How can a small protein grip a surface where greasy side chains sit among charged ones? This site, on a bacterial HAD family phosphatase, mixes exposed leucines, isoleucines and prolines with acidic and basic groups, so a partner must match both shape and charge.

Target sequence: MTSSMMPNFSAIFFDMDGLLVDTEPLWLESERELMARFGVQWRLEDQIHCLGGPMEKVGNYMSGLADHRESSEYFTNELIELMIGKLATIELMPGLDSLLQEVSERALPCALVSASPRRIVDAVLSSLTEHPFEFSISADDVQRSKPHPDPYLHAARRFDIEINQALIIEDSPTGVRAARSSGAWVIAVPHITTIEPAPRSAVISSLSGHTLDSLWELVTR

Starting design, a 64-residue helical minibinder: RRTDRLVDRLARLFDKYDDEELEIIDEEFEEIIERGGVGGYSAEELREIWEKVKEYLEERRAAQ

A model of the two together, with the target as the first chain:
């Protein structure tokens, strides 16, 4: 049909971890550094044990490995502090610089939606000289995190739009499931594992070289 | 599924590992499996997860 000078969606929501910035290596570094203070090697089994759990679970686990020399709250606070230090110099993932610049130039409503704690989200945003995110949703702002659609539904409500007027960009199976179940348009940018095609959604290998219009064309095919 | 999340995260983590590092990881998985699992994952689940991760890593290397 005719091409639009403006995108056909009213807002865009970006995932943070693994899409905007690559935080996972920094979590692993922080975990190793913190536990090393107690003479504890952070092993694969420790990583598996803590995966997908809230910070409280991680803090309890670390405290136990340290023979309760410090409280669970000590470990969660120290882990977050180590992360904040590392996030000061974090770089954007490929394709995000140009895409975020386009969002700014079009004044497109935009939010950051993350399963990370509020302090981590704020630290990432503080490390950016400029960004178009009008607000952010952290794990602390919702009752049910990804893969439930609640974080994205919350973002749509903040903009007073219907979720089917939003484009969501996600990298993980859990995040894509949250995004798709919300009813939004979804761009999936998986790293290594496969994500199956779905209606109102497109799967791409990278955001590099894409524009808002090209992304819209992909999800509407 | 929560196993899909672990497969994704481990595959991403190990994509940059060399063969010696992957041998160490394989040994660590065998130890965990012999103990019956960890983190709410059974030995059977962890074996399936590790096999899927290895498959993705092999496919990725073959594509390069």

The structures and every verdict on binding are computed from a model's view of the interface, not measured. Each mutant alters the reference, the best binder so far.

## Mutant 1

What do R12→K, L13→V, E28→D and L46→A do together?

Prediction: The mutant ranks worse. In helix 1, K12 keeps arginine's salt bridge to target D171 but drops the one to D22, and V13 no longer reaches target L28. D28 loses a hydrogen bond to the target's L44 backbone, and A46 leaves target I48. Shorter reach may be the shared problem.

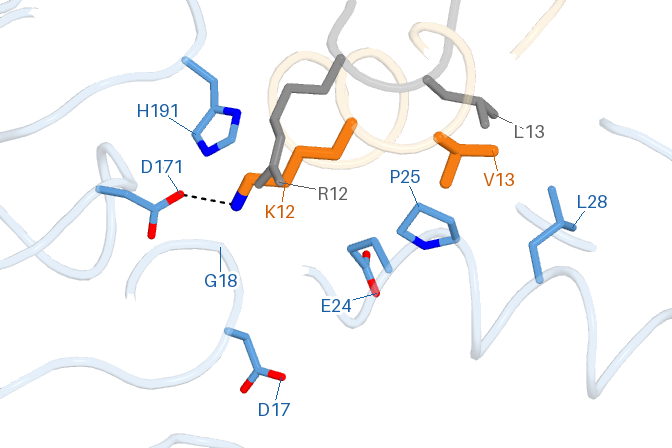
R12→K and L13→V near target D171, E24 and L28, with old side chains gray, new ones orange and target residues blue. Each close-up shows one of several predicted models, with close polar atoms joined by dashes; a bond that most other predictions lack is treated as absent in the text.

## Mutant 2

What about A11→L, in helix 1?

Prediction: A loss. Leucine rests on target I192, as alanine does, while binder D8 stops packing on target T193. The added bulk may nudge the helix without finding a new partner.

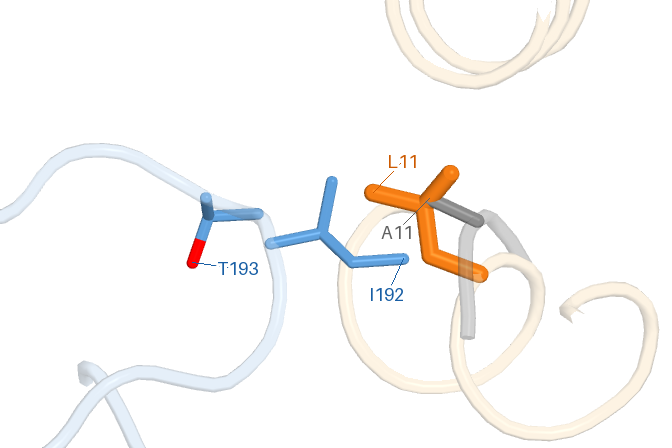
A11→L beside target I192 and T193.

## Mutant 3

How do E28→F and V38→D fare?

Prediction: Binding is far less likely, and the model finds no reliable pose. Phenylalanine cannot make E28's hydrogen bond from helix 2, and aspartate puts negative charge where the loop valine meets target E45 and I48. Either could be responsible.

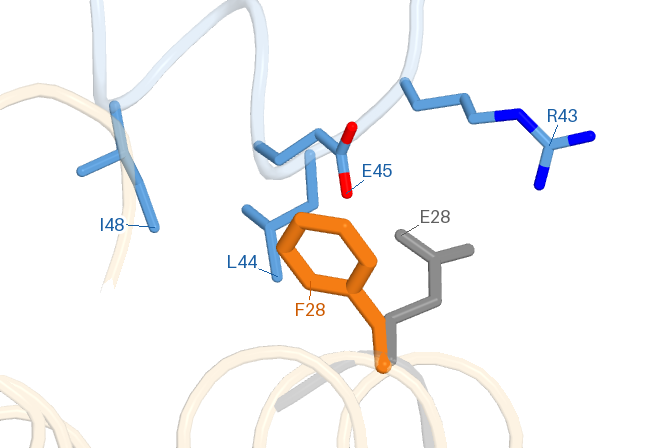
E28→F, overlaid on the reference pose, near target R43 and L44.

## Mutant 4

What follows from L6→F and L10→A in helix 1?

Prediction: This pair ranks worse. F6 covers target I48 and L51 as leucine does, while A10 gives up a light touch on target L44. Binder D8 moves from target P173 and T193 to S172, suggesting a shifted helix that a new bridge from binder D4 to target R177 does not offset.

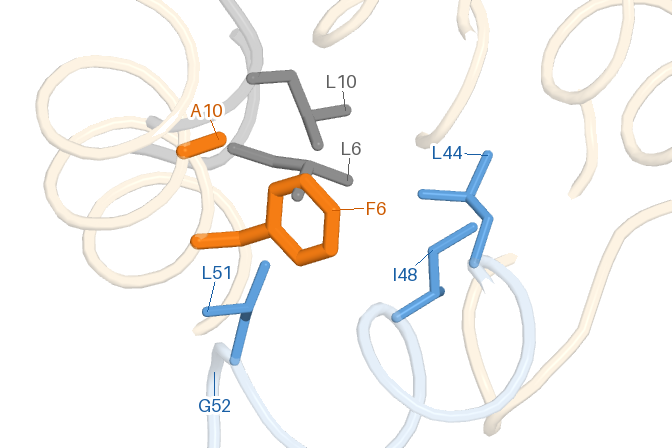
L6→F and L10→A facing target L44, I48 and L51.

## Mutant 5

What happens with R1→K, R5→S, R9→N and E28→I?

Prediction: A large loss, with no dependable placement. R1 and R5 only graze the target, but R9 pairs with target E24 and lies against L51. Removing that bridge and E28's hydrogen bond together is a plausible cause.

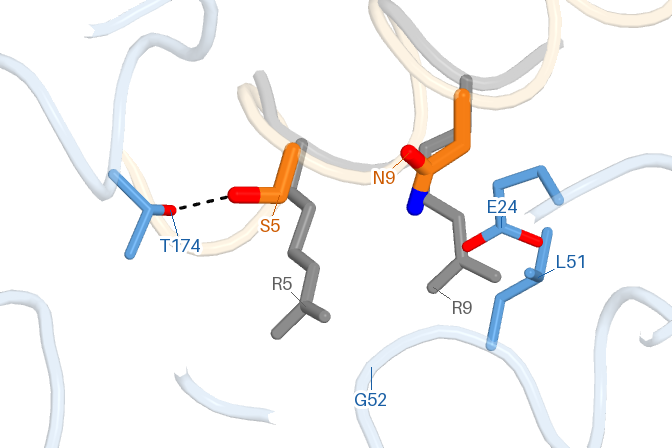
R9→N and R5→S near target E24, L51, G52 and T174.

## Mutant 6

What does G39→A do in the loop after helix 2?

Prediction: A gain. Glycine only brushes target H49, whereas alanine's methyl group settles against both I48 and H49. Binder L10 also reaches target L51. The added packing apparently outweighs the loss of binder R12's bridge to target D22. This mutant becomes the reference.

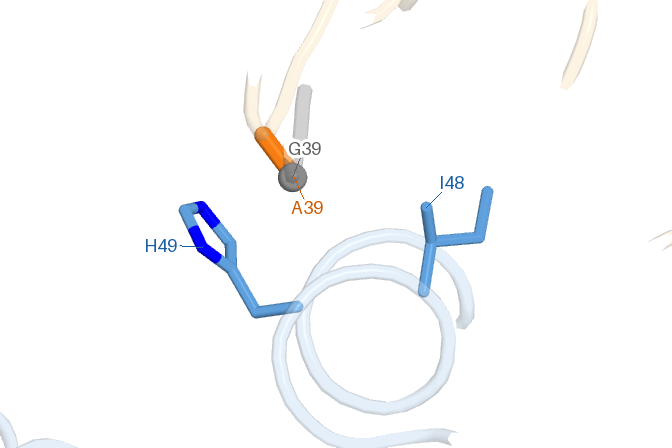
G39→A beside target I48 and H49.

## Mutant 7

How does the charge reversal E28→K fare?

Prediction: It ranks far worse. Lysine loses the hydrogen bond to the target's L44 backbone and scarcely meets that residue, while binder A39 loses its packing. A carboxylate can accept a bond from a backbone NH and lysine cannot, which probably explains much of the drop.

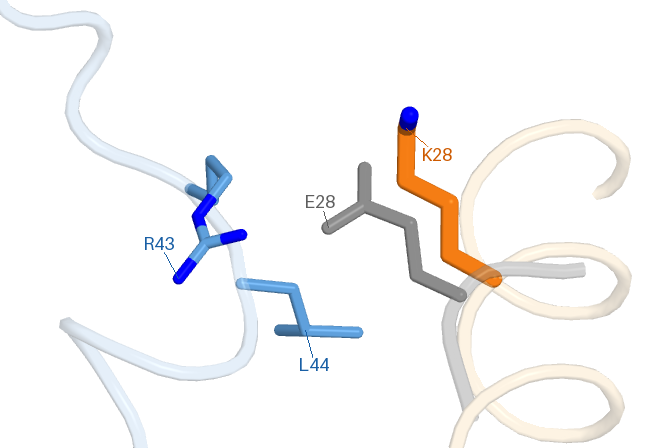
E28→K near target R43 and L44.

## Mutant 8

What do D8→H and K16→R bring?

Prediction: The model finds binding more likely. H8 keeps aspartate's hydrogen bond to target T193, adds one to D171, and nestles against S172, P173 and P190. Replacing an acid near an acid with a polar ring plausibly helps. In the loop, R16 turns lysine's faint contact with target D22 into a salt bridge, and binder R12 regains its own. Both mutations enter the reference.

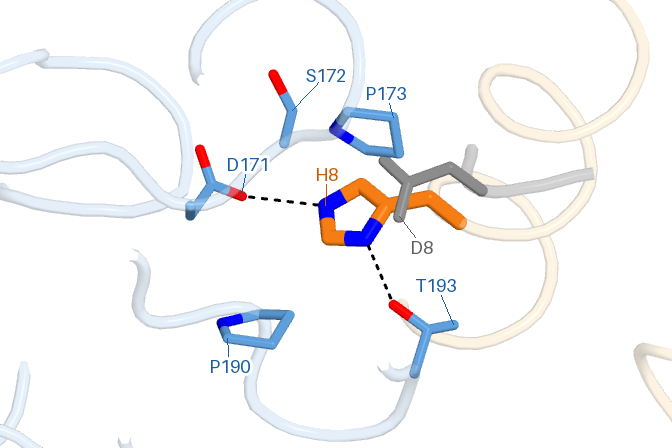
D8→H among target D171, S172, P173, P190 and T193.

## Mutant 9

What about H8→N with L13→I?

Prediction: A loss. Asparagine, though polar, makes neither of histidine's hydrogen bonds and only skims the surface. I13 leaves target P25 and L28 for L51. Both positions lose their partners, so the blame cannot be divided.

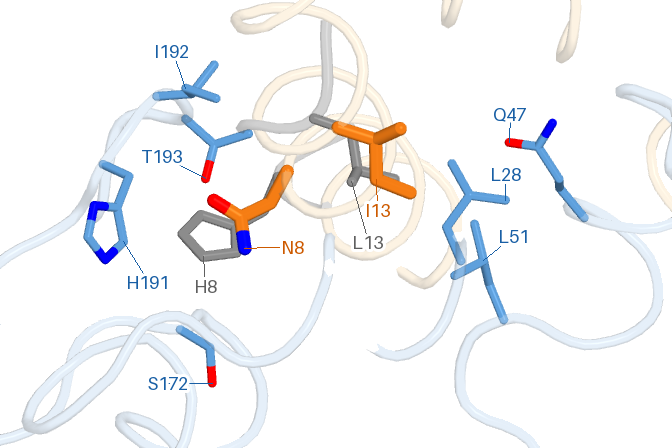
H8→N and L13→I near target S172, T193, L28 and L51.

## Mutant 10

How do R5→F, A11→S, D15→E and Y56→F combine?

Prediction: They rank better, and all join the reference. F5 lies on target L51 and G52, where arginine hardly engages. S11 remains marginal, and E15 keeps aspartate's contact with target I192. In helix 3, F56 still covers target I192 and T193 but sheds tyrosine's hydrogen bonds to T194. The new nonpolar contact at position 5 is a likely, though unisolated, contributor.

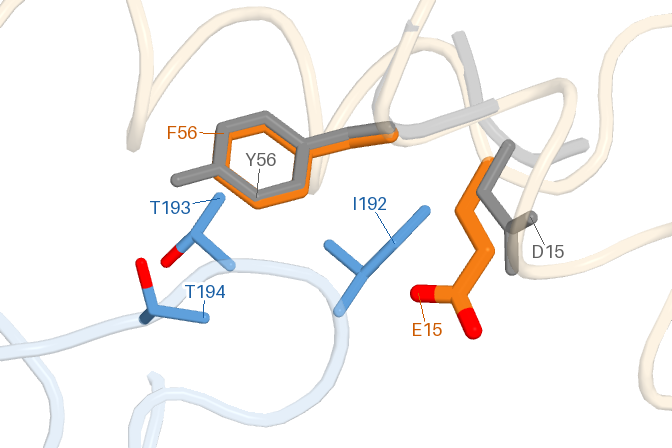
Y56→F and D15→E beside target I192, T193 and T194.

## Mutant 11

What comes of L10→V and E31→L?

Prediction: Binding becomes much less likely. L31, in helix 2, cannot keep glutamate's salt bridge to target R43. Position 10 touches the target only lightly either way, yet binder F5, L6 and H8 each lose a contact. Valine, a poorer helix former, may unsettle helix 1.

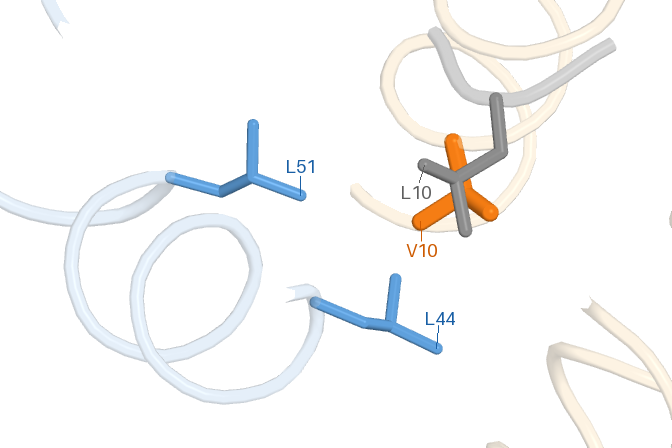
L10→V near target L44 and L51.

## Mutant 12

What do V7→I and L10→P do?

Prediction: A large loss, leaving the pose uncertain. Neither original residue has much target contact, but proline lacks the backbone NH a helix needs and probably distorts helix 1.

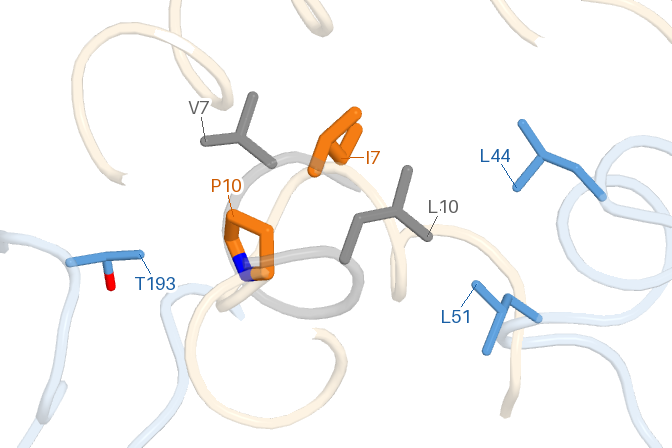
V7→I and L10→P, overlaid on the reference pose, near target T193, L44 and L51.

## Mutant 13

And R1→P with R16→V?

Prediction: The ranking holds about level, and the reference stays. P1 gives up a glancing contact with target R177, and V16 loses the bridge to target D22. That bridge seems dispensable, hinting that H8 matters more in mutant 8.

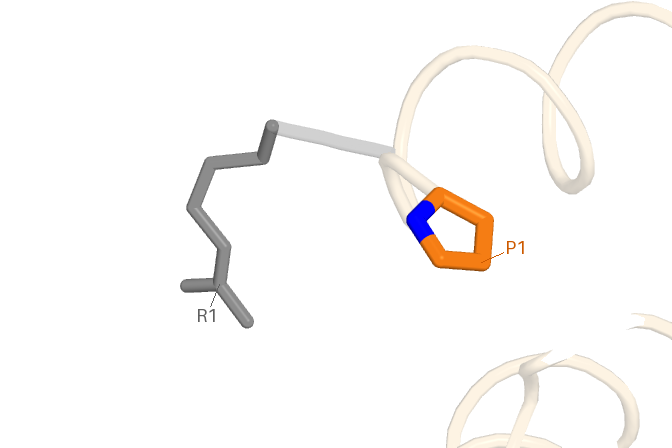
R1→P, with the reference binder overlaid on the new pose and no target residue close enough to draw.

## Mutant 14

How do R9→H, I32→K, V38→S and L46→I fare?

Prediction: They rank far worse, with no trustworthy pose. Histidine is a poor substitute in R9's bridge to target E24. K32 and S38 put polar groups where nonpolar ones cover target L44, E45 and I48, while position 46 is peripheral. Several losses may add up.

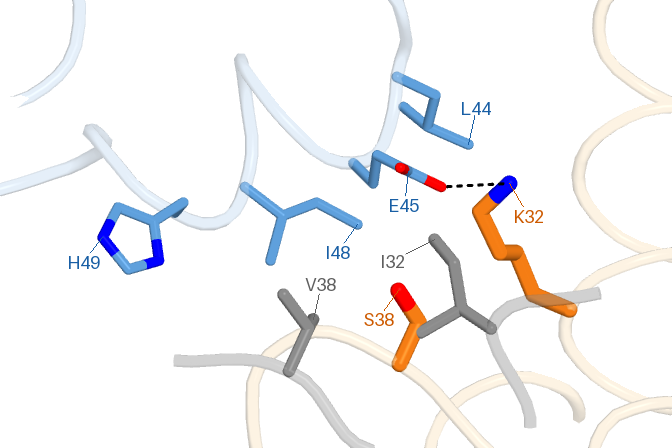
I32→K and V38→S facing target L44, E45, I48 and H49.

## Mutant 15

What does V7→T do in helix 1?

Prediction: Essentially no change, so it is not kept. These similarly shaped side chains both just skirt target T193, so polarity probably matters little here.

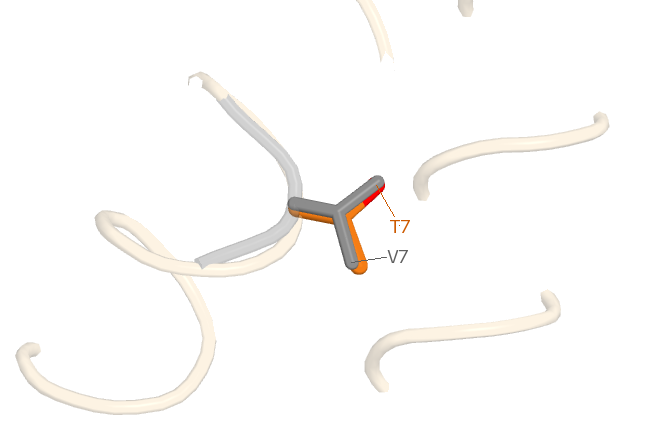
V7→T, with no target residue close enough to draw.

## Mutant 16

What about L13→F?

Prediction: The model makes binding less likely. The ring keeps leucine's contacts with target E24 and L28 and adds P25, while binder R12 slips off target G18. The contacts do not clearly explain the loss.

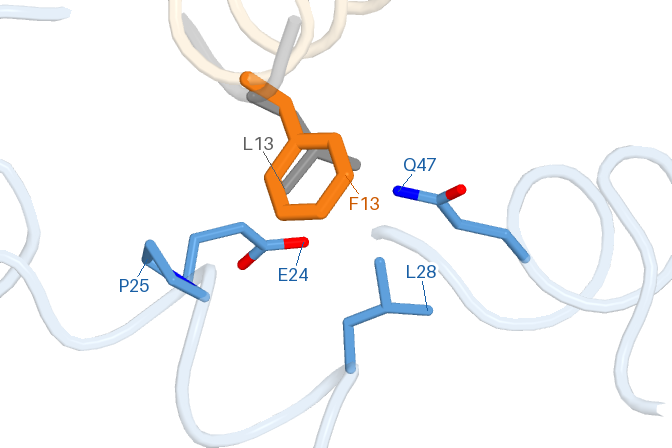
L13→F beside target E24, P25 and L28.

## Mutant 17

What follows from F5→W, L13→I, Y17→F and E30→S?

Prediction: A loss. W5 keeps phenylalanine's partners, and position 30 stays off the target. I13 trades target L28 for Q47, while loop residue F17 moves onto L28. Binder H8 loses its hydrogen bond to target T193 and its packing on P190, perhaps reflecting a poorer seat for helix 1.

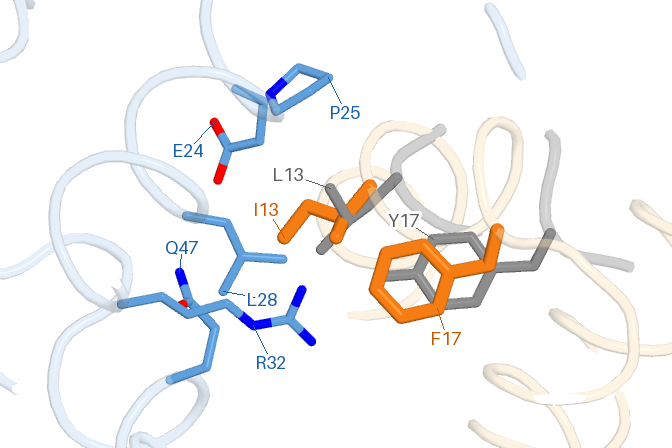
L13→I and Y17→F near target E24, L28 and Q47.

## Mutant 18

How do L6→P, H8→E, E31→I and R35→Y combine?

Prediction: The mutant ranks far worse and cannot be placed with confidence. Proline interrupts helix 1 where leucine meets target I48, and E8 brings an acid toward target D171. I31 and Y35 remove helix 2's bridges to target R43 and E45. Any of these could contribute.

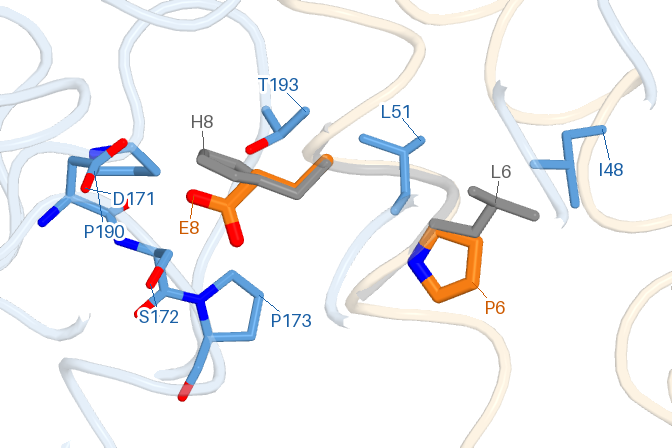
H8→E and L6→P, overlaid on the reference pose, near target D171, T193 and I48.

## What the target wants

The best design is mutant 10, carrying R5→F, D8→H, A11→S, D15→E, K16→R, G39→A and Y56→F. It ranks far better than the start, with a confidently modelled interface.

Final sequence: RRTDFLVHRLSRLFERYDDEELEIIDEEFEEIIERGGVAGYSAEELREIWEKVKEFLEERRAAQ

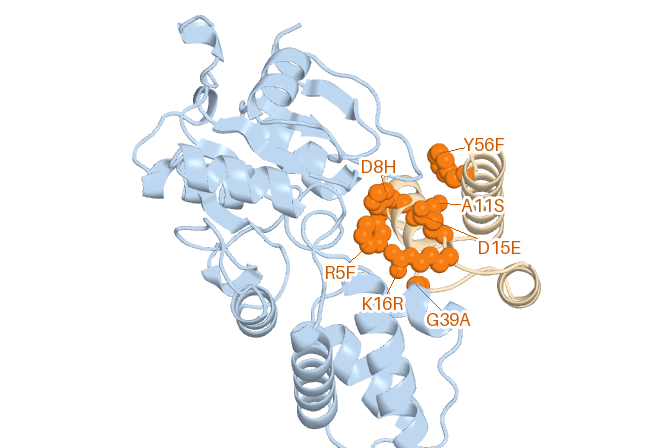
The final complex, target pale blue and binder pale orange, with side chains that differ from the start as orange spheres.

In helix 1, the predictions favor histidine at position 8 against target D171 and T193, with arginines at 9 and 12 for target E24, D22 and D171. Binder F5 and L6 cover target L51 and I48. Leucine fares best at 10 and 13, although mutations at 10 never occur alone.

Helix 2 appears to need E28 for the target's L44 backbone, with E31 and R35 opposite target R43 and E45. Binder F29, I32, V38, A39 and Y41 supply packing around target L44 and I48, and F56 covers target I192. Of these, only A39 has its benefit isolated.

Binder positions 1, 7 and 16 look tolerant. The predictions argue against lysine at 28, leucine at 11 and phenylalanine at 13. From combined mutations, they also discourage proline inside helix 1, an acid at 8, and polar replacements at 32 and 38.